# Engineering a nanobody against a DUF2294 family protein

The target was a DUF2294 family protein from Thermoleophilia.

Target sequence: MTRELERIQGGELLAAISNAMVRLRKEHAGKGPTEAKTYWAGDDMLIVLMGGGYTAAEETLYQEGRGDTVRHSRQAFQDVLEGRMREIIGDMTRREVVAFMSASHQSPDLALEVFVLAPTESDSPTTARDQTSPEG

Starting nanobody, numbered sequentially rather than by an antibody scheme: QVQLVESGGGLVQAGGSLRLSCAASGSISSTYSEGWYRQAPGKQRELVAAIFGGGYTNYADSVKGRFTISRDNAKNTVYLQMNSLKPGDTAVYYCNLKRFSRGGTEAYWGQGTQVTVSS

Folding the sequences together gives this model.
Amino acid sequence: MTRELERIQGGELLAAISNAMVRLRKEHAGKGPTEAKTYWAGDDMLIVLMGGGYTAAEETLYQEGRGDTVRHSRQAFQDVLEGRMREIIGDMTRREVVAFMSASHQSPDLALEVFVLAPTESDSPTTARDQTSPEG
Amino acid sequence: QVQLVESGGGLVQAGGSLRLSCAASGSISSTYSEGWYRQAPGKQRELVAAIFGGGYTNYADSVKGRFTISRDNAKNTVYLQMNSLKPGDTAVYYCNLKRFSRGGTEAYWGQGTQVTVSS
């Protein structure tokens, strides 16, 4: 037994990312999402979709017609956690996160995080990584 | 080429402990996951434990709290500490290493080590 090629990217990594993201949200908000799923988009993009996580405070604001406050608060929360989320993805995949994008939706309660990763080095020559990107 | 060498299997009484080791060599620079799978006769191979970058781990429900995966980066060796062993843990245990490649994942497997838990 030596080598086996897998054409579908490993579900264990995706599940572990989902768990880490739920844990992060729970640690900082006291309540985590009830649903989370992580997807590959091509070889270099990870998409995390989470849902079902309104806190009691958020639920009260929503019921009292203050949904805009909840949306603003959720976006601010994602912005504050960006560094931690990028670090988790970078650590777990051992790949550079070159971009992060996020969005939220109400009714249903959904949060979206998208991580763009640098291409893998495994198919590159033995030379150093190209650093000619203008945005660097 | 990646080579994986397992060791540490054997016969143990229920309630006992074993530690499995898996030494990796070769082209391992793009490794993102190392882990242990097991296969009992007539059953499908199942995940036991995986370790990722940053020390993040994932365990099968059946082994949580009893098994611990760890990695020694200096030795390129992954360990599975198995405590409170049960007869149901009897299986061939395979070390697994996964690395990124273009278009997917390459998985490498060891030859397997037998673990037998007697009642």

All structures and binding effects described here are model predictions, and experiments might show otherwise.

## 1. Y32N

The swap Y32N in CDR1 made the modelled interface deteriorate sharply. Y32 had rested against target L13, and with asparagine there the nanobody could not be placed reliably. A small polar amide probably could not cover this hydrophobic spot. The starting nanobody remained the working design.

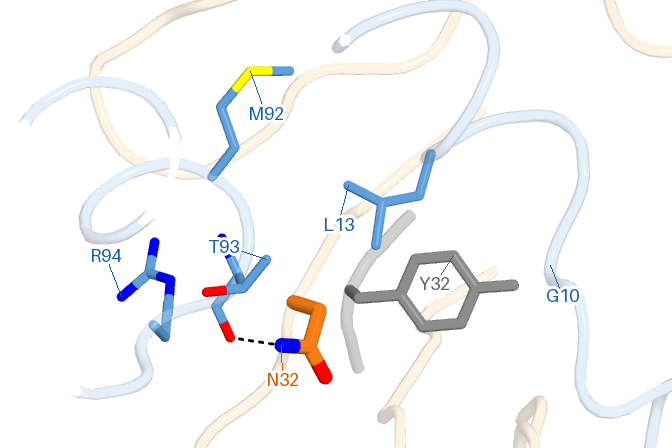
Y32N near target L13, M92 and T93, with the old side chain gray, the new one orange and target residues blue. Each close-up shows one of several predicted models, with close polar atoms joined by dashes; some don't hold up in repeat predictions, and the text doesn't count them.

## 2. R102K and G104Y

With R102K and G104Y in CDR3, the modelled interface improved. G104 had only grazed the target, whereas Y104 lay against target L5 and E6. K102 lost the arginine residue's packing and backbone hydrogen bond with target D123.

The pose also shifted: nanobody L4, L47 and F100 gained contacts with target M1, E12 and I8, respectively. Nanobody R71 no longer sat near the like-charged target R94, while G103 lost its bond to target D43. The added aromatic surface may have helped, but neither swap was tested alone. Both entered the working design.

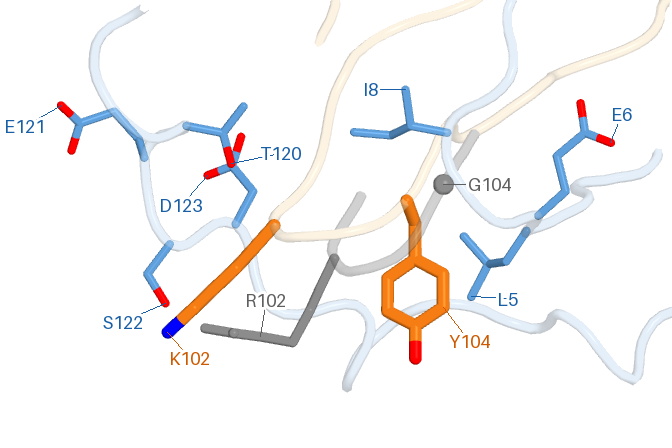
R102K and G104Y with target L5, E6 and T120 to D123.

## 3. Y56R and Y104F

Combining Y56R in CDR2 with Y104F caused a large deterioration, and both were discarded. Y56 had covered target A20, I88 and M92, and Y104 had met L5 and E6; the variant had no dependable pose. Putting a charge against that nonpolar patch seemed more disruptive than removing a hydroxyl, although the effects were not separated.

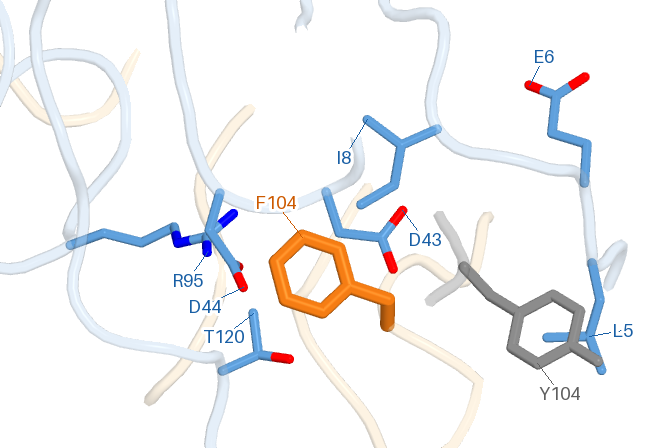
Y104F, overlaid on the earlier pose, near target L5, E6 and I8.

## 4. Y56V and E106Y

The modelled interface deteriorated greatly with Y56V and E106Y, so neither was kept. No convincing complex emerged. Valine may have been too short to span the patch under Y56, while tyrosine at 106 removed the charge that had formed a salt bridge with target R3.

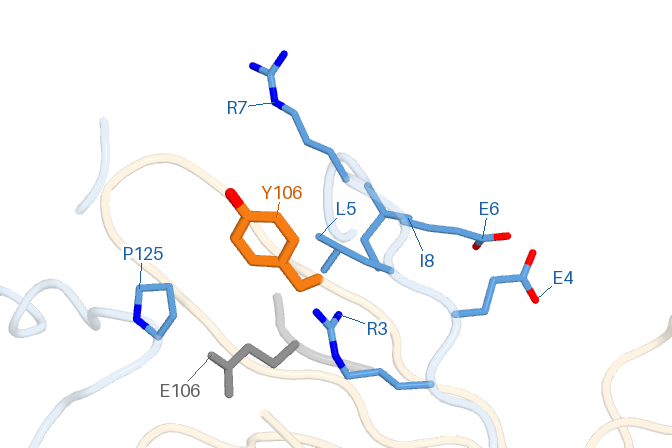
E106Y beside target R3 and L5.

## 5. Y108W

Y108W, in CDR3, improved the modelled interface and joined the working design. Tyrosine had both packed against target R3 and hydrogen-bonded to it. Tryptophan kept only the packing, and nanobody F100 gained contact with target L13. The broader ring plausibly suited the arginine well enough to outweigh the lost bond.

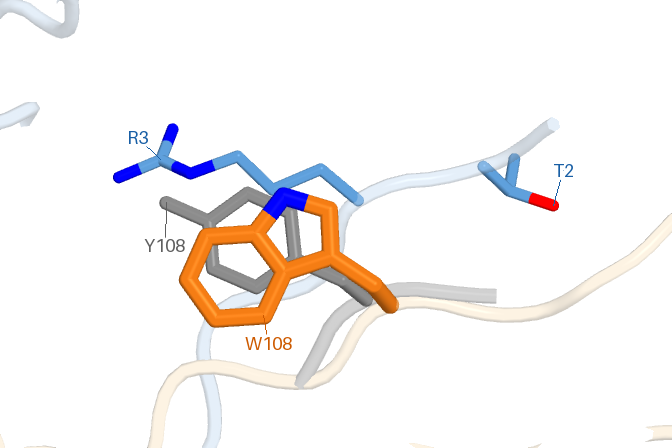
Y108W beside target T2 and R3.

## 6. T31K and Y32D

A severe deterioration followed T31K and Y32D, leaving the working design unchanged. T31 had made a backbone hydrogen bond with target R94, and Y32 had contacted L13 and T93. The variant's placement was uncertain, perhaps because burying aspartate beside leucine is costly, though T31K could have contributed.

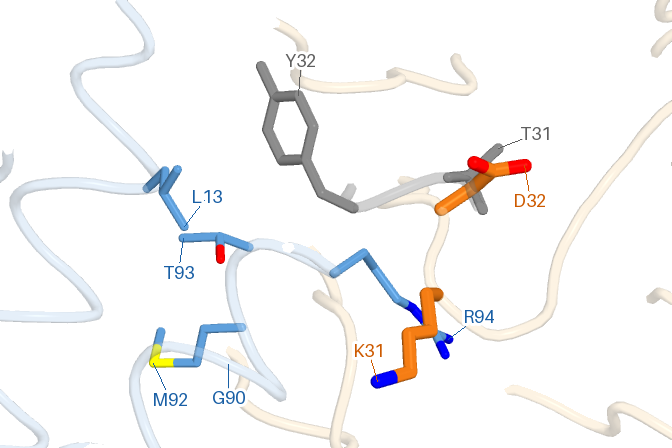
T31K and Y32D, overlaid on the earlier pose, near target L13, T93 and R94.

## 7. R99Q and A107S

The CDR3 swaps R99Q and A107S left the modelled interface essentially unchanged and were not adopted. Q99 lost the salt bridge to target D123, suggesting that this pairing mattered little. S107 retained the backbone hydrogen bond to target E4, a bond that needs no particular side chain.

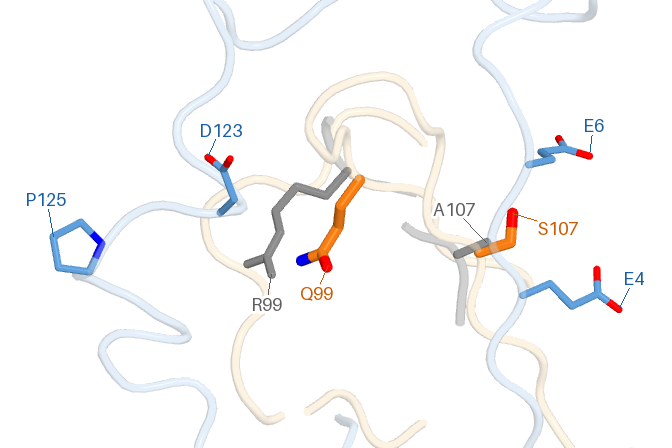
R99Q and A107S with target E4, E6 and D123.

## 8. S29G and Y56S

With S29G and Y56S, the modelled interface deteriorated steeply, and the variant was dropped. It gave no trustworthy pose. Since S29 had made no lasting contact, the likelier cause was removal of the ring covering target A20, I88 and M92.

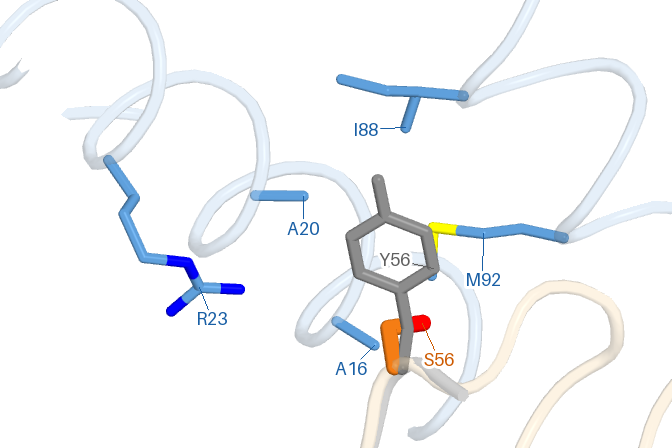
Y56S, overlaid on the earlier pose, near target A20, I88 and M92.

## 9. Y32Q and T57N

Pairing Y32Q with T57N brought a large deterioration, and neither swap was retained. The nanobody found no well-defined position. T57 had only brushed target A16, so the loss of aromatic packing against target L13 and T93 was the more plausible explanation.

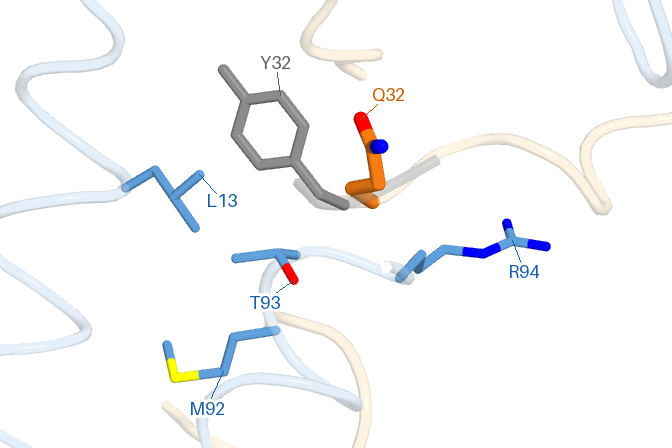
Y32Q near target L13 and T93.

## 10. A50P and T105I

The modelled interface held about steady with A50P and T105I. P50 touched target E12, and I105 reached target I8 while preserving the backbone bond to E6. Nanobody K98 gained a salt bridge to target E6, but N58 lost its bond to the target E12 backbone. The added contacts gave no clear net benefit, and the working design stood.

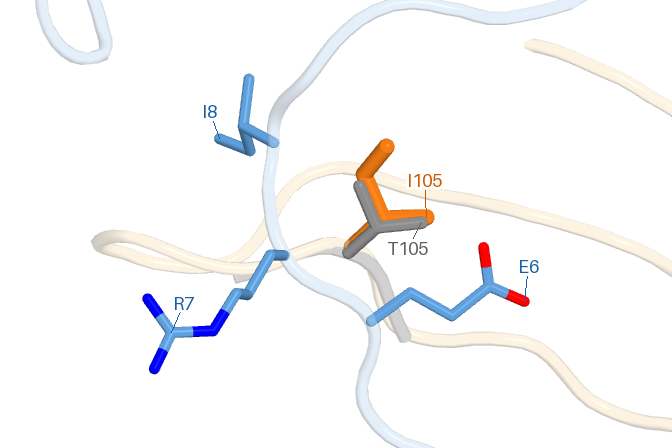
T105I beside target E6, R7 and I8.

## 11. Y32F

Y32F alone made the modelled interface deteriorate, and tyrosine was retained. Phenylalanine still contacted target L13 and T93, so the contacts did not explain the decline. It was milder than in variants lacking a ring here, suggesting that both ring and hydroxyl contributed.

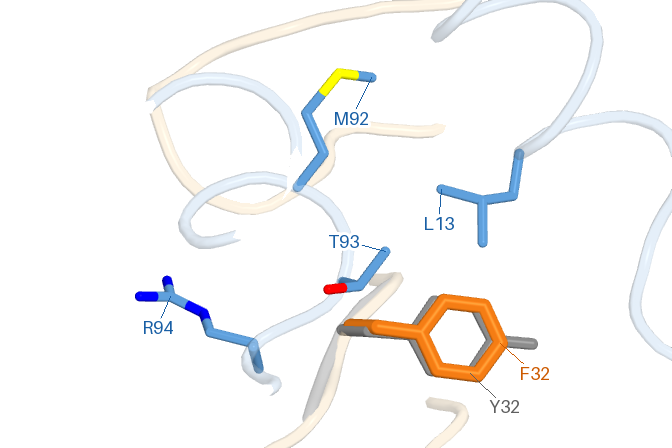
Y32F near target L13, T93 and R94.

## 12. F52L and G53R

The CDR2 swaps F52L and G53R produced a major deterioration and were set aside. F52 had nestled among target E12, L13, A16 and M92, with G53 just reaching D91, M92 and R94. No reliable arrangement remained. Leucine may have underfilled the site, or arginine may have crowded it and repelled target R94.

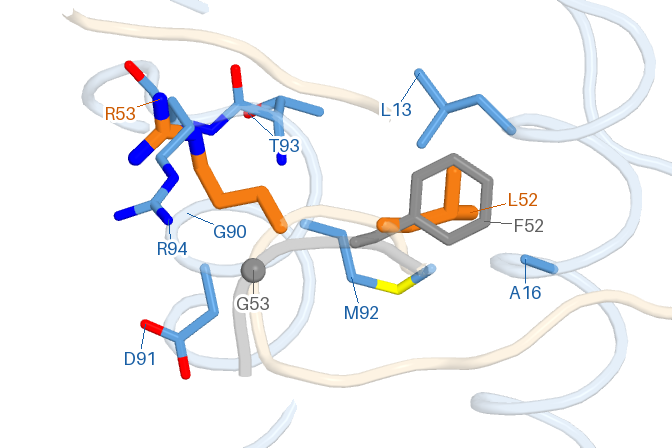
F52L and G53R, overlaid on the earlier pose, near target L13, A16, M92 and R94.

## 13. F52M and G53H

With F52M and G53H, the modelled interface deteriorated greatly. Yet M52 kept the same target partners, and H53 packed against target D91 and R94 and bonded to the D91 backbone. These contacts did not account for the result; the flat ring or glycine's backbone freedom may have mattered. Neither swap was carried forward.

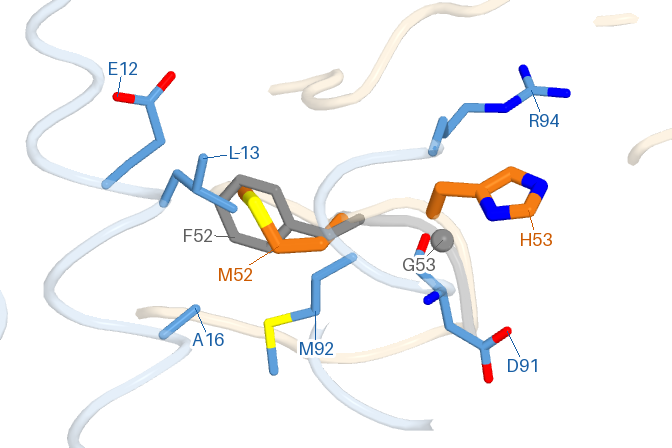
F52M and G53H with target E12, L13, D91 and R94.

## 14. Y32G and S101Y

Y32G with S101Y led to a sharp deterioration, and the variant was rejected. Its binding mode was unresolved. Glycine removed the side chain that had met target L13 and T93, while a bulky residue at 101 might have disturbed the backbone hydrogen bond with target T120.

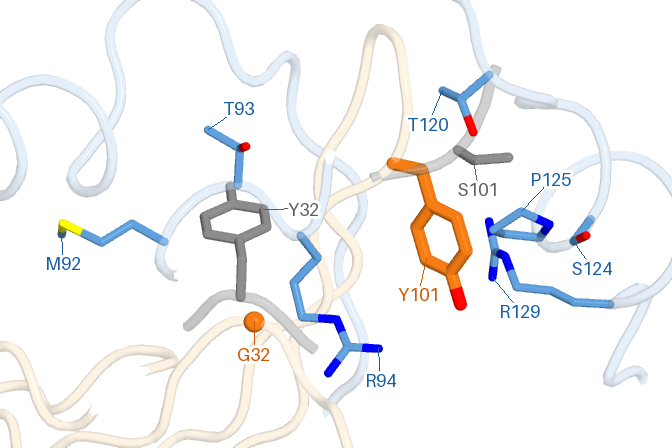
Y32G and S101Y with target T93, R94 and T120.

## 15. Y56L and F100W

The modelled interface deteriorated heavily with Y56L and F100W, so the working design stayed. L56 reached target M92 but lost A20 and I88. W100 kept most of phenylalanine's partners, including target I8, L13 and W40, and traded packing on T93 for a bond to its backbone. Reduced coverage at 56 fitted the earlier variants there, although tryptophan's bulk could also have hurt.

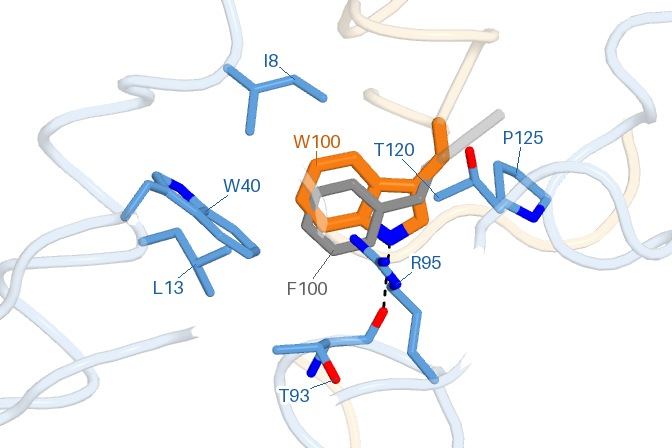
F100W among target I8, L13, W40, T93 and R95.

## 16. S30E and N58Y

S30E and N58Y together improved the modelled interface, and both were kept. Y58 exchanged a hydrogen bond to the target E12 backbone for packing against E12 and A15, while nanobody Y37 also lost its bond to E12. E30, like serine, only skimmed target R94. The new ring seemed the likelier contributor, but attraction between E30 and R94 could not be excluded.

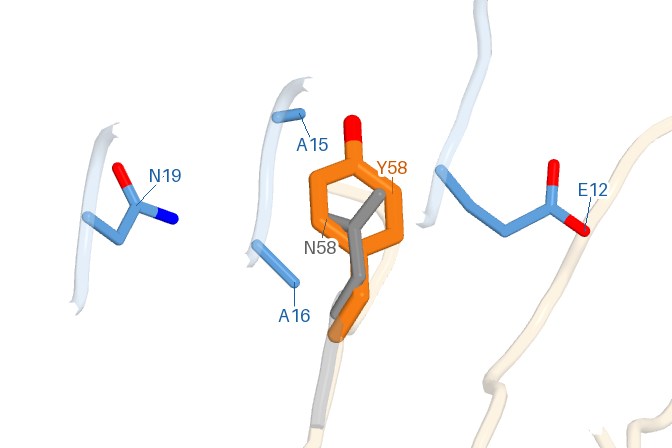
N58Y beside target E12, A15 and A16.

## The final design and what the target favors

The best design carried S30E, N58Y, R102K, G104Y and Y108W, and its modelled interface was greatly improved over the start.

Final sequence: QVQLVESGGGLVQAGGSLRLSCAASGSISETYSEGWYRQAPGKQRELVAAIFGGGYTYYADSVKGRFTISRDNAKNTVYLQMNSLKPGDTAVYYCNLKRFSKGYTEAWWGQGTQVTVSS

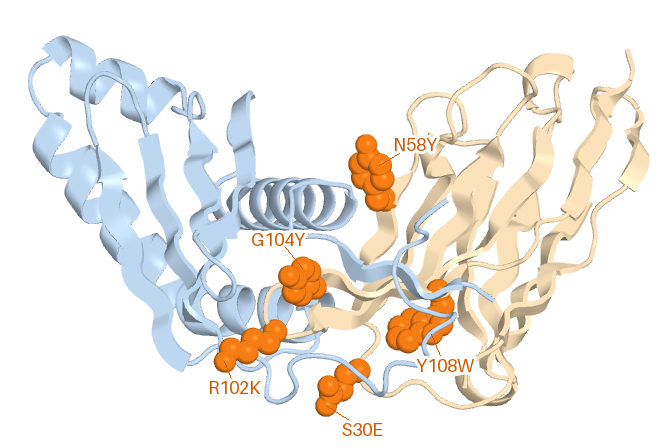
The final complex, with the target pale blue, the nanobody pale orange and the changed side chains as orange spheres.

The predictions favored an aromatic core: nanobody Y32 against target L13 and T93, F52 against L13, A16 and M92, Y56 across A20, I88 and M92, and F100 among I8, L13 and W40. Alongside it, the backbones of nanobody T105, A107 and W109 paired with target E6, E4 and T2, while K98 and E106 formed salt bridges with target E12 and R3.

Every improvement included a new or larger ring around this core, at 58, 104 or 108, though only W108 was tested alone. The predictions disfavored small, polar or charged replacements for Y32, and even phenylalanine. They also disfavored every variant that replaced F52, G53, Y56 or F100, always in company with another swap. Overall, they favored preserving the core rings and extending aromatic packing at the edges, without assuming that more contacts meant a better interface.